A tyrosine on a β-strand is the landmark of this site on 7,8-dihydroneopterin aldolase, a folate biosynthesis enzyme, here from the Bacteroidota/Chlorobiota group. The starting design, a 90-residue minibinder, pairs its first strand with that strand, sets its helices around the tyrosine and rests its sheet against a target helix. All structures and binding effects described here are computed, and none has been measured.

Target sequence: MKKSLTKLTIKNLEFYAFHGVKDEEKKLGGRYQMDLELYYDSTNAIANDKLSSALNFEDILYTIAGELSQKNFNLIETLAHQILSVVADNYPILSKAIVRIRKFNIPFKGILDYIETEQYFERD

Starting binder: GKKFIAMLDDDGDTRKLFAFEEDEDDEDEDYIEWHSFEIDKEEAKKIRKAIRNAGDKNSEESVEELKKLVKELMSKKDEITVFTVPKKKQ

Modelled complex:
Amino acid sequence: MKKSLTKLTIKNLEFYAFHGVKDEEKKLGGRYQMDLELYYDSTNAIANDKLSSALNFEDILYTIAGELSQKNFNLIETLAHQILSVVADNYPILSKAIVRIRKFNIPFKGILDYIETEQYFERD
Amino acid sequence: GKKFIAMLDDDGDTRKLFAFEEDEDDEDEDYIEWHSFEIDKEEAKKIRKAIRNAGDKNSEESVEELKKLVKELMSKKDEITVFTVPKKKQ
Repeated sequence: MKKSLTKLTIKNLEFYAFHGVKDEEKKLGGRYQMDLELYYDSTNAIANDKLSSALNFEDILYTIAGELSQKNFNLIETLAHQILSVVADNYPILSKAIVRIRKFNIPFKGILDYIETEQYFERD
Repeated sequence: GKKFIAMLDDDGDTRKLFAFEEDEDDEDEDYIEWHSFEIDKEEAKKIRKAIRNAGDKNSEESVEELKKLVKELMSKKDEITVFTVPKKKQ
């Protein structure tokens, strides 16, 4: 059987945090959402039906939380890069990952709902 | 100073709230302490509404209401996971 990579998706992770360049963003914070798409070979996990052989999404959430608390960033692009970096470093089983971050506190309220950045990595 | 993060994971079947707050007394510690706990569907609705309200109104009052709700929910839980993260130096 020829197999493809398994995709694990964390979708619409809602969070409140204090990123941004503006003084009011640093003081009052803002609403954010994150999507994370993770690709890996699940052969061992499926063959053994064991979490220890799988990509543990709960552990990934703790990893994301840990990175979010380290510092506040000016740009959501920088935040996205850091999330990808920590995930790439902590989960070498991943062949590819995609992150999307949405920021709802923007100066065009009533015209736009949010701005979004999307970044990815692939391993060779 | 202070830092605060509330993060809600809701996949429809299980729901967890992750929370972090650092006050001025904690700034020189080597570790960051997070709390996570399961919440039910109605609690998740309240938190999501509070997060959206804090974003929409974006006032000291609305942010404090979010913080108070997080503390209130946490105080009612029998099972709270505490995890620590080392602070990155510099």

Each variant is built on and compared with the template, the best design so far. Edits always refer to binder residues.

## Variant 1: Ser59Thr

Ser59Thr leaves predicted binding essentially unchanged. Serine and threonine both merely graze target Leu28 from this loop position, so the extra methyl group seems to find little to do. The template is kept.

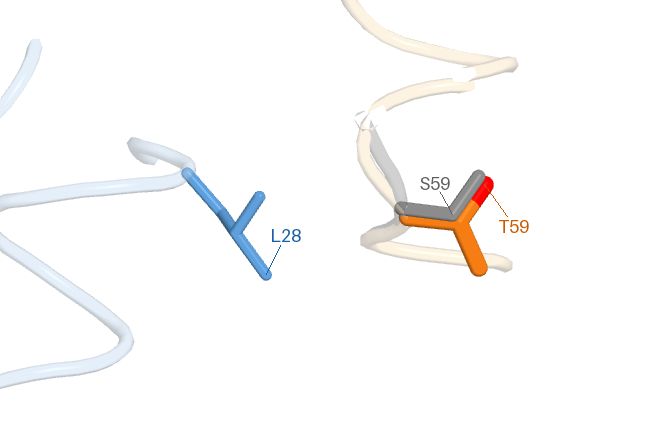
Ser59Thr beside target Leu28, with the old side chain gray, the new one orange and target residues blue, as in all close-ups. In every panel, a dashed line is a polar contact in that particular model; only those that persist from model to model count as bonds in the text.

## Variant 2: Met7Thr and Thr81Phe

With Met7Thr and Thr81Phe, the modelled interface deteriorates sharply. Met7, on the first strand, packs against target Leu13, Phe15 and Ala65, whereas threonine only brushes Leu13 and Glu14. The backbone hydrogen bonds to target Glu14 and Tyr16 also disappear. Position 81, on the fourth strand, hardly reaches target Tyr62 with either residue. Losing a hydrophobic anchor probably loosens the strand pairing, although the edits are not separated. Both are discarded.

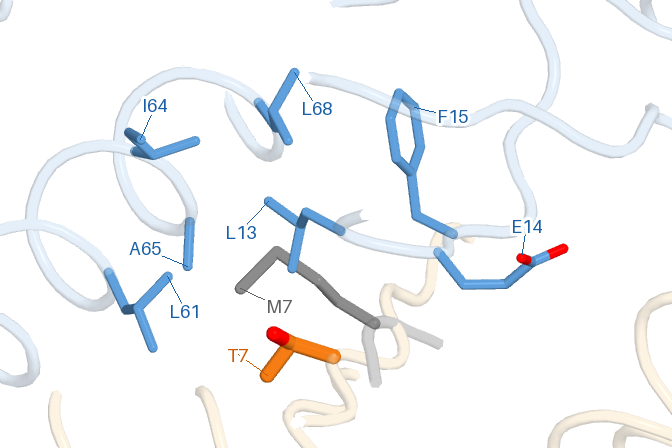
Met7Thr among target Leu13, Phe15, Leu61, Ala65 and Leu68.

## Variant 3: Leu8Met

Leu8Met performs on a par with the template in silico and is not adopted. Both residues hydrogen-bond to target Glu14 backbone to backbone, an interaction that needs no particular side chain.

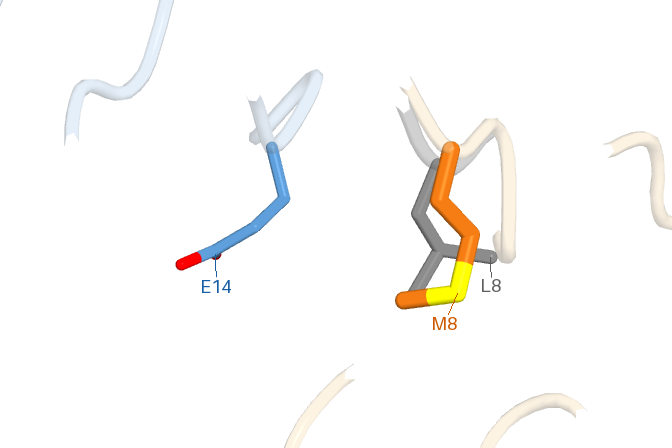
Leu8Met beside target Glu14.

## Variant 4: Asp56Thr

No appreciable change in binding is predicted for Asp56Thr. This first-helix position makes only marginal contact with target Lys109 before and after, which may explain why its charge is dispensable here. Asp56 stays.

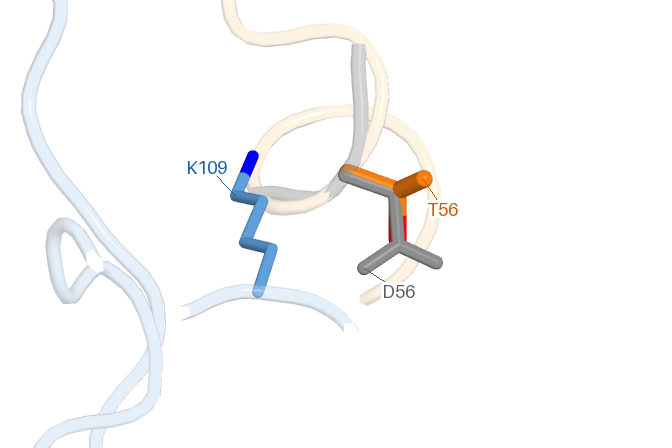
Asp56Thr near target Lys109.

## Variant 5: Asp9Gly and Glu60Arg

Asp9Gly with Glu60Arg leaves the modelled interaction about as strong as before. Glycine gives up the packing of first-strand Asp9 on target Leu61, and arginine, on the second helix, forfeits the salt bridge to target Lys27. New contacts may compensate, including binder Met7 with target Leu61 and binder Asp11 with target Phe57. Neither edit is retained.

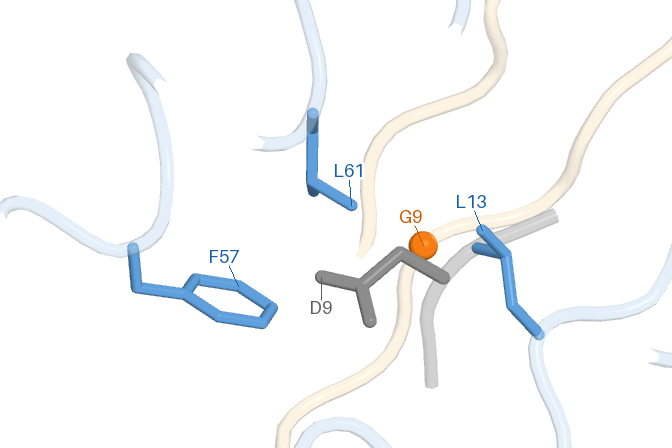
Asp9Gly with target Leu13, Phe57 and Leu61.

## Variant 6: Met7Lys and Ala54Ser

The pair Met7Lys and Ala54Ser is predicted to diminish binding severely. The variant cannot be placed reliably on the target, so its contacts are unknown. Lysine would bring a charge into the nonpolar patch that Met7 fills, and serine a hydroxyl to where first-helix Ala54 packs on target Tyr16. Either could be responsible, and the template stands.

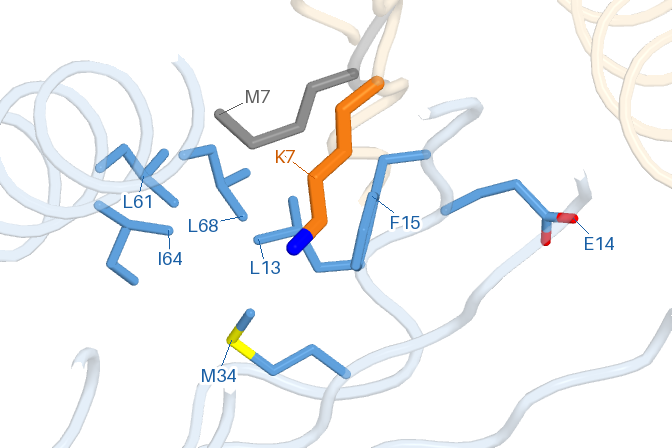
Met7Lys, with the variant laid onto the template's pose, near target Leu13, Phe15, Leu61 and Leu68.

## Variant 7: Lys16Trp

Lys16Trp neither outperforms nor underperforms in silico. On the second strand, the salt bridge from Lys16 to target Glu58 gives way to a glancing contact, while binder Asp56 gains a bridge to target Lys109. One ion pair may offset the other. Lysine is kept.

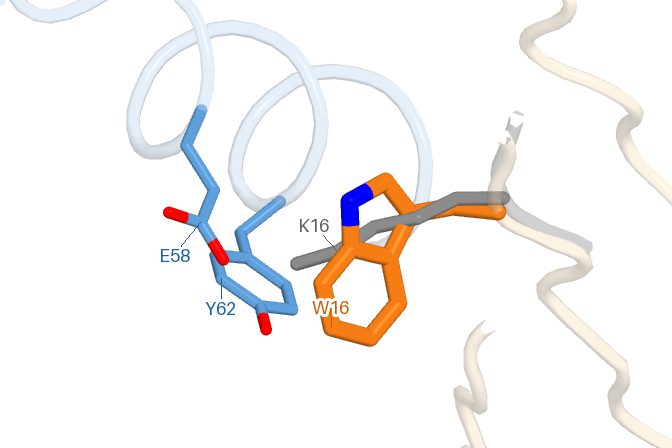
Lys16Trp beside target Glu58 and Tyr62.

## Variant 8: Ile51Leu

The modelled interface holds steady with Ile51Leu. First-helix Ile51 packs on target Glu14, Tyr16 and Arg31, while leucine keeps only Tyr16. The hydrogen bond from binder Ser36 to target Tyr62 also lapses. The tyrosine may be the partner that matters most at position 51. The edit is not carried forward.

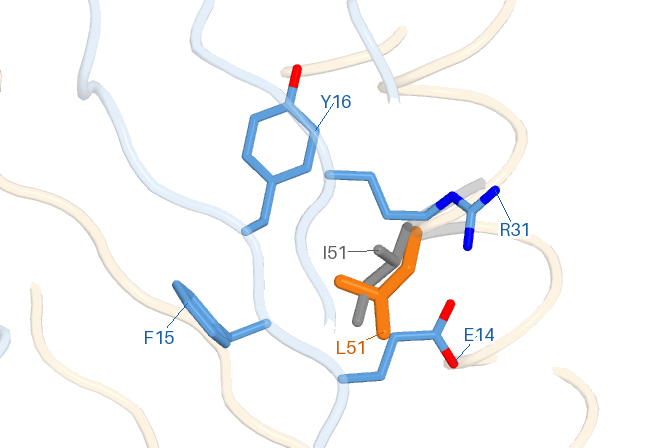
Ile51Leu with target Glu14, Tyr16 and Arg31.

## Variant 9: Ile5Asn and Ile32Lys

Combining Ile5Asn and Ile32Lys makes the modelled interaction weaker. First-strand Ile5 packs on target Leu68 and Ser69, whereas asparagine hydrogen-bonds to the Leu68 backbone. On the third strand, Lys32 keeps the isoleucine's packing on target Ser69, loses that on Gln70 and bonds to the backbone of both. Such polar contacts, which compete with water, apparently do not repay the lost nonpolar packing. Both edits are dropped.

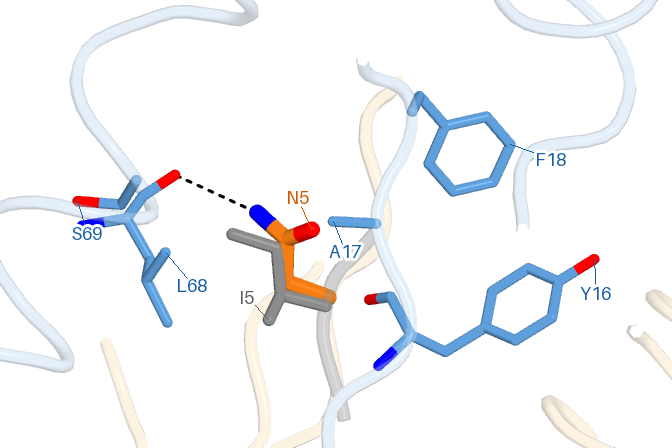
Ile5Asn with target Ala17, Leu68 and Ser69.

## Variant 10: Ala54Glu and Leu66Met

The variant carrying Ala54Glu and Leu66Met underperforms by a wide margin in silico. Ala54 both packs on target Tyr16 and hydrogen-bonds to it through its backbone, but glutamate holds no lasting contact. Nearby, binder Gly55 and Asn58 lose contacts with target Asn105 and Leu28, respectively, although binder Arg52 gains a salt bridge to target Glu14. Second-helix Met66 still packs on Tyr16 as leucine does, so the large, charged residue at 54 is the likelier cause, though unproven. The template is unchanged.

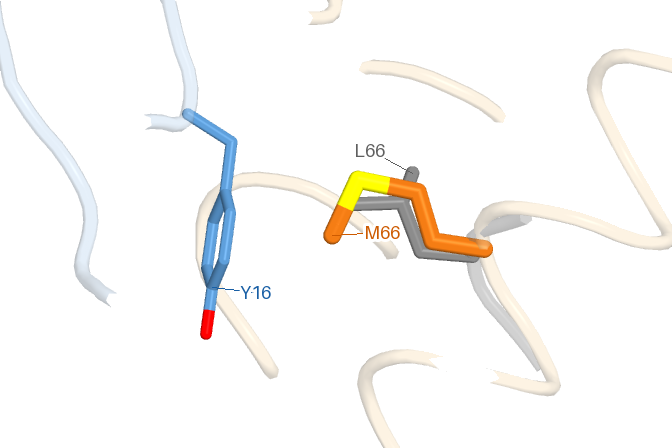
Leu66Met against target Tyr16.

## Variant 11: Ile5Leu and Leu8Ala

Predicted binding diminishes with Ile5Leu and Leu8Ala. Leu5 loses the packing on target Leu68 and Ser69 and only skims Phe15 and Tyr16. Ala8 no longer pairs with the backbone of target Glu14, and binder Trp34 and Phe83 lose interactions with target Ala65. Since alanine can form the same backbone bond, the strand has probably shifted, though which edit moves it is unclear. Neither is kept.

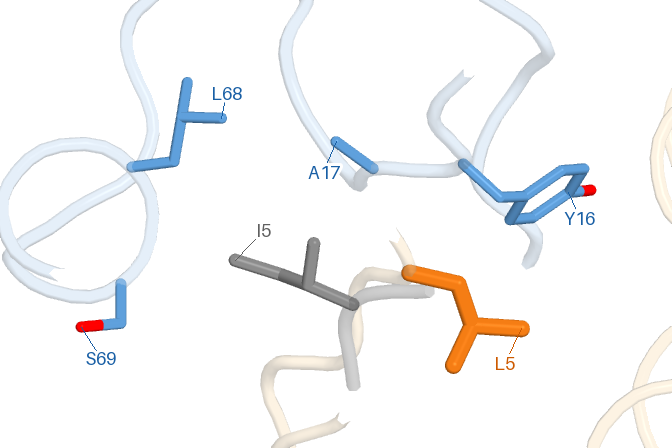
Ile5Leu with target Tyr16, Leu68 and Ser69.

## Variant 12: Ala6Ile

Ala6Ile makes no real difference in silico. The first-strand backbone bond to target Tyr16 survives, suggesting room for a branched side chain. Binder Met7 gains packing on target Leu61, while binder Val63 loses it on target Leu28. Alanine remains in the template.

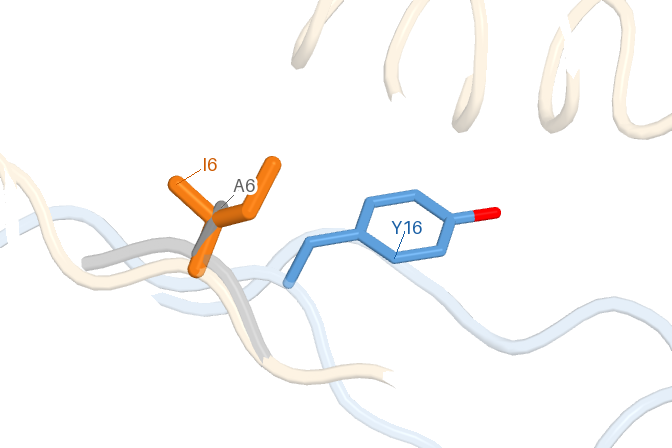
Ala6Ile beside target Tyr16.

## Variant 13: Gly55Ala

With Gly55Ala, the modelled interface improves. The backbone of first-helix Gly55 hydrogen-bonds to target Asn105 and Lys109. Alanine keeps the Asn105 bond and adds packing on target Arg31. Its methyl group, and perhaps its greater helix propensity, seem to outweigh the loss of the Lys109 bond and of the bonds from binder Trp34 and Ser36 to target Ala65 and Tyr62. This variant becomes the template.

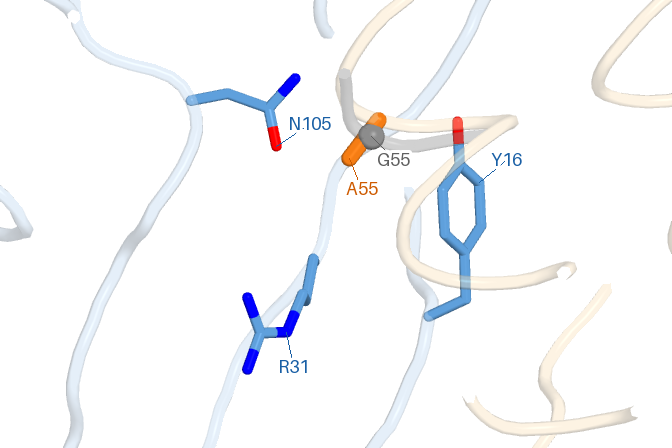
Gly55Ala with target Tyr16, Arg31 and Asn105.

## Variant 14: Ile5Met and Ala6Val

Ile5Met together with Ala6Val matches the new template in silico. Methionine keeps the packing on target Leu68 and exchanges Ser69 for Ala17, while Val6 preserves the backbone bond to target Tyr16. Retaining the Leu68 contact and the strand pairing plausibly explains the tolerance. The edits are not adopted.

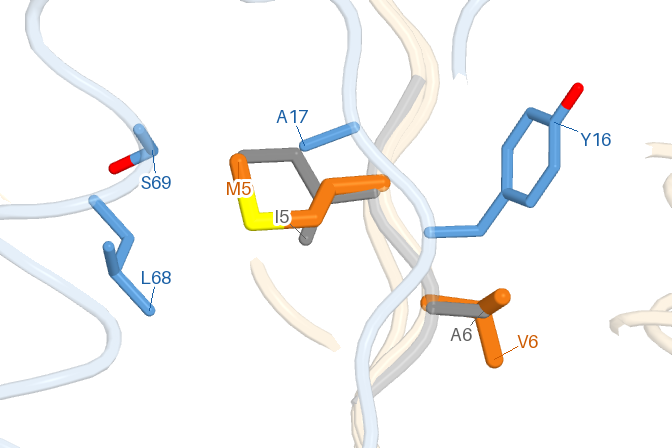
Ile5Met and Ala6Val with target Tyr16, Ala17, Leu68 and Ser69.

## Variant 15: Ile5Val and Asp9Phe

Ile5Val with Asp9Phe is predicted to boost binding. Valine loses target Ser69 but still packs on Leu68. Where Asp9 packs only on target Leu61, phenylalanine also reaches Ile10, Leu13 and Phe57, and binder Ser36 and Thr81 now engage target Tyr62. An aromatic ring suits this nonpolar pocket better than a carboxylate and probably drives the gain, although it is not tested alone. Both edits enter the template.

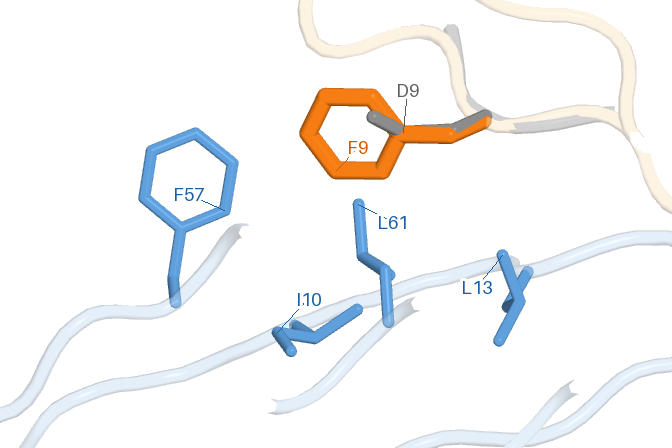
Asp9Phe among target Ile10, Leu13, Phe57 and Leu61.

## Variant 16: Thr14Lys and Lys88Arg

The modelled interaction is no stronger or weaker with Thr14Lys and Lys88Arg, both in loops. Thr14 has no stable contact, and Lys14 forms a salt bridge with target Glu58, but binder Lys16 loses its own, so the bridge simply changes hands. Arg88 reproduces the lysine's bridge to target Glu67 and its contacts with Gln70. The template is retained.

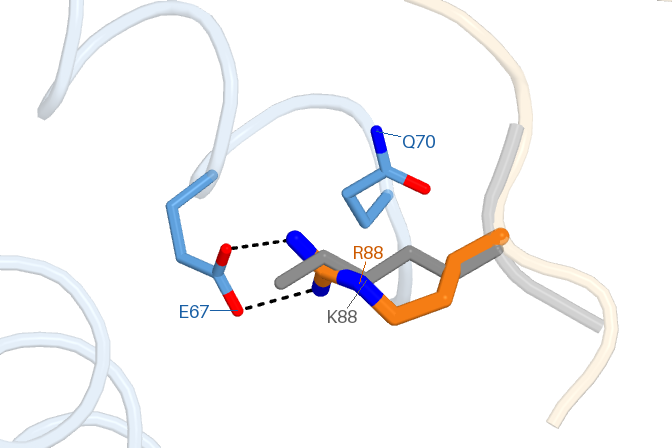
Lys88Arg with target Glu67 and Gln70.

## Final design and preferences of the site

The best design is variant 15, which carries Ile5Val, Asp9Phe and Gly55Ala. It outperforms the starting design in silico, and its interface is modelled with confidence.

Final binder: GKKFVAMLFDDGDTRKLFAFEEDEDDEDEDYIEWHSFEIDKEEAKKIRKAIRNAADKNSEESVEELKKLVKELMSKKDEITVFTVPKKKQ

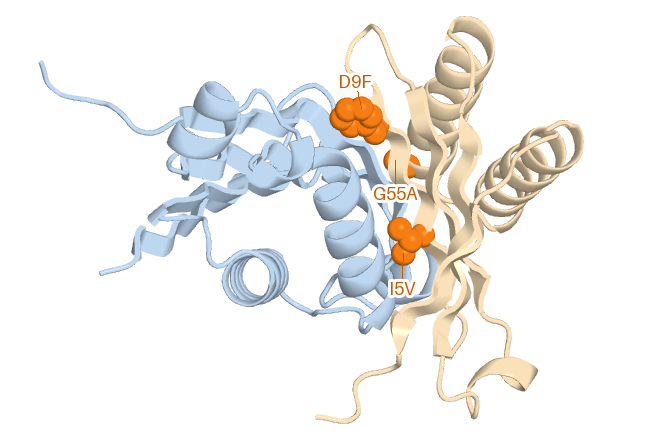
The final complex, with the target pale blue, the binder pale orange and side chains that differ from the start as orange spheres.

The predictions favor a first strand whose backbone pairs with target Glu14 and Tyr16 through binder positions 8 and 6, where several hydrophobic side chains are tolerated. The intervening and flanking positions supply nonpolar packing: methionine at 7 against target Leu13, Phe15 and Ala65, phenylalanine at 9 beside target Phe57 and Leu61, and isoleucine, valine or methionine at 5 against target Leu68.

Around target Tyr16, they favor alanine at binder position 54 and aliphatic residues at 51, 63 and 66, with alanine at 55 against target Arg31. Binder Phe18, Phe20, Trp34 and Phe83 cover the target helix, though they are never varied. Changes to peripheral salt bridges have little predicted effect.

The predictions argue against polar or charged residues at binder positions 5, 7, 32 and 54, and against leucine at 5 combined with alanine at 8. Each of these warnings comes from paired edits, so the share of any single residue remains an inference.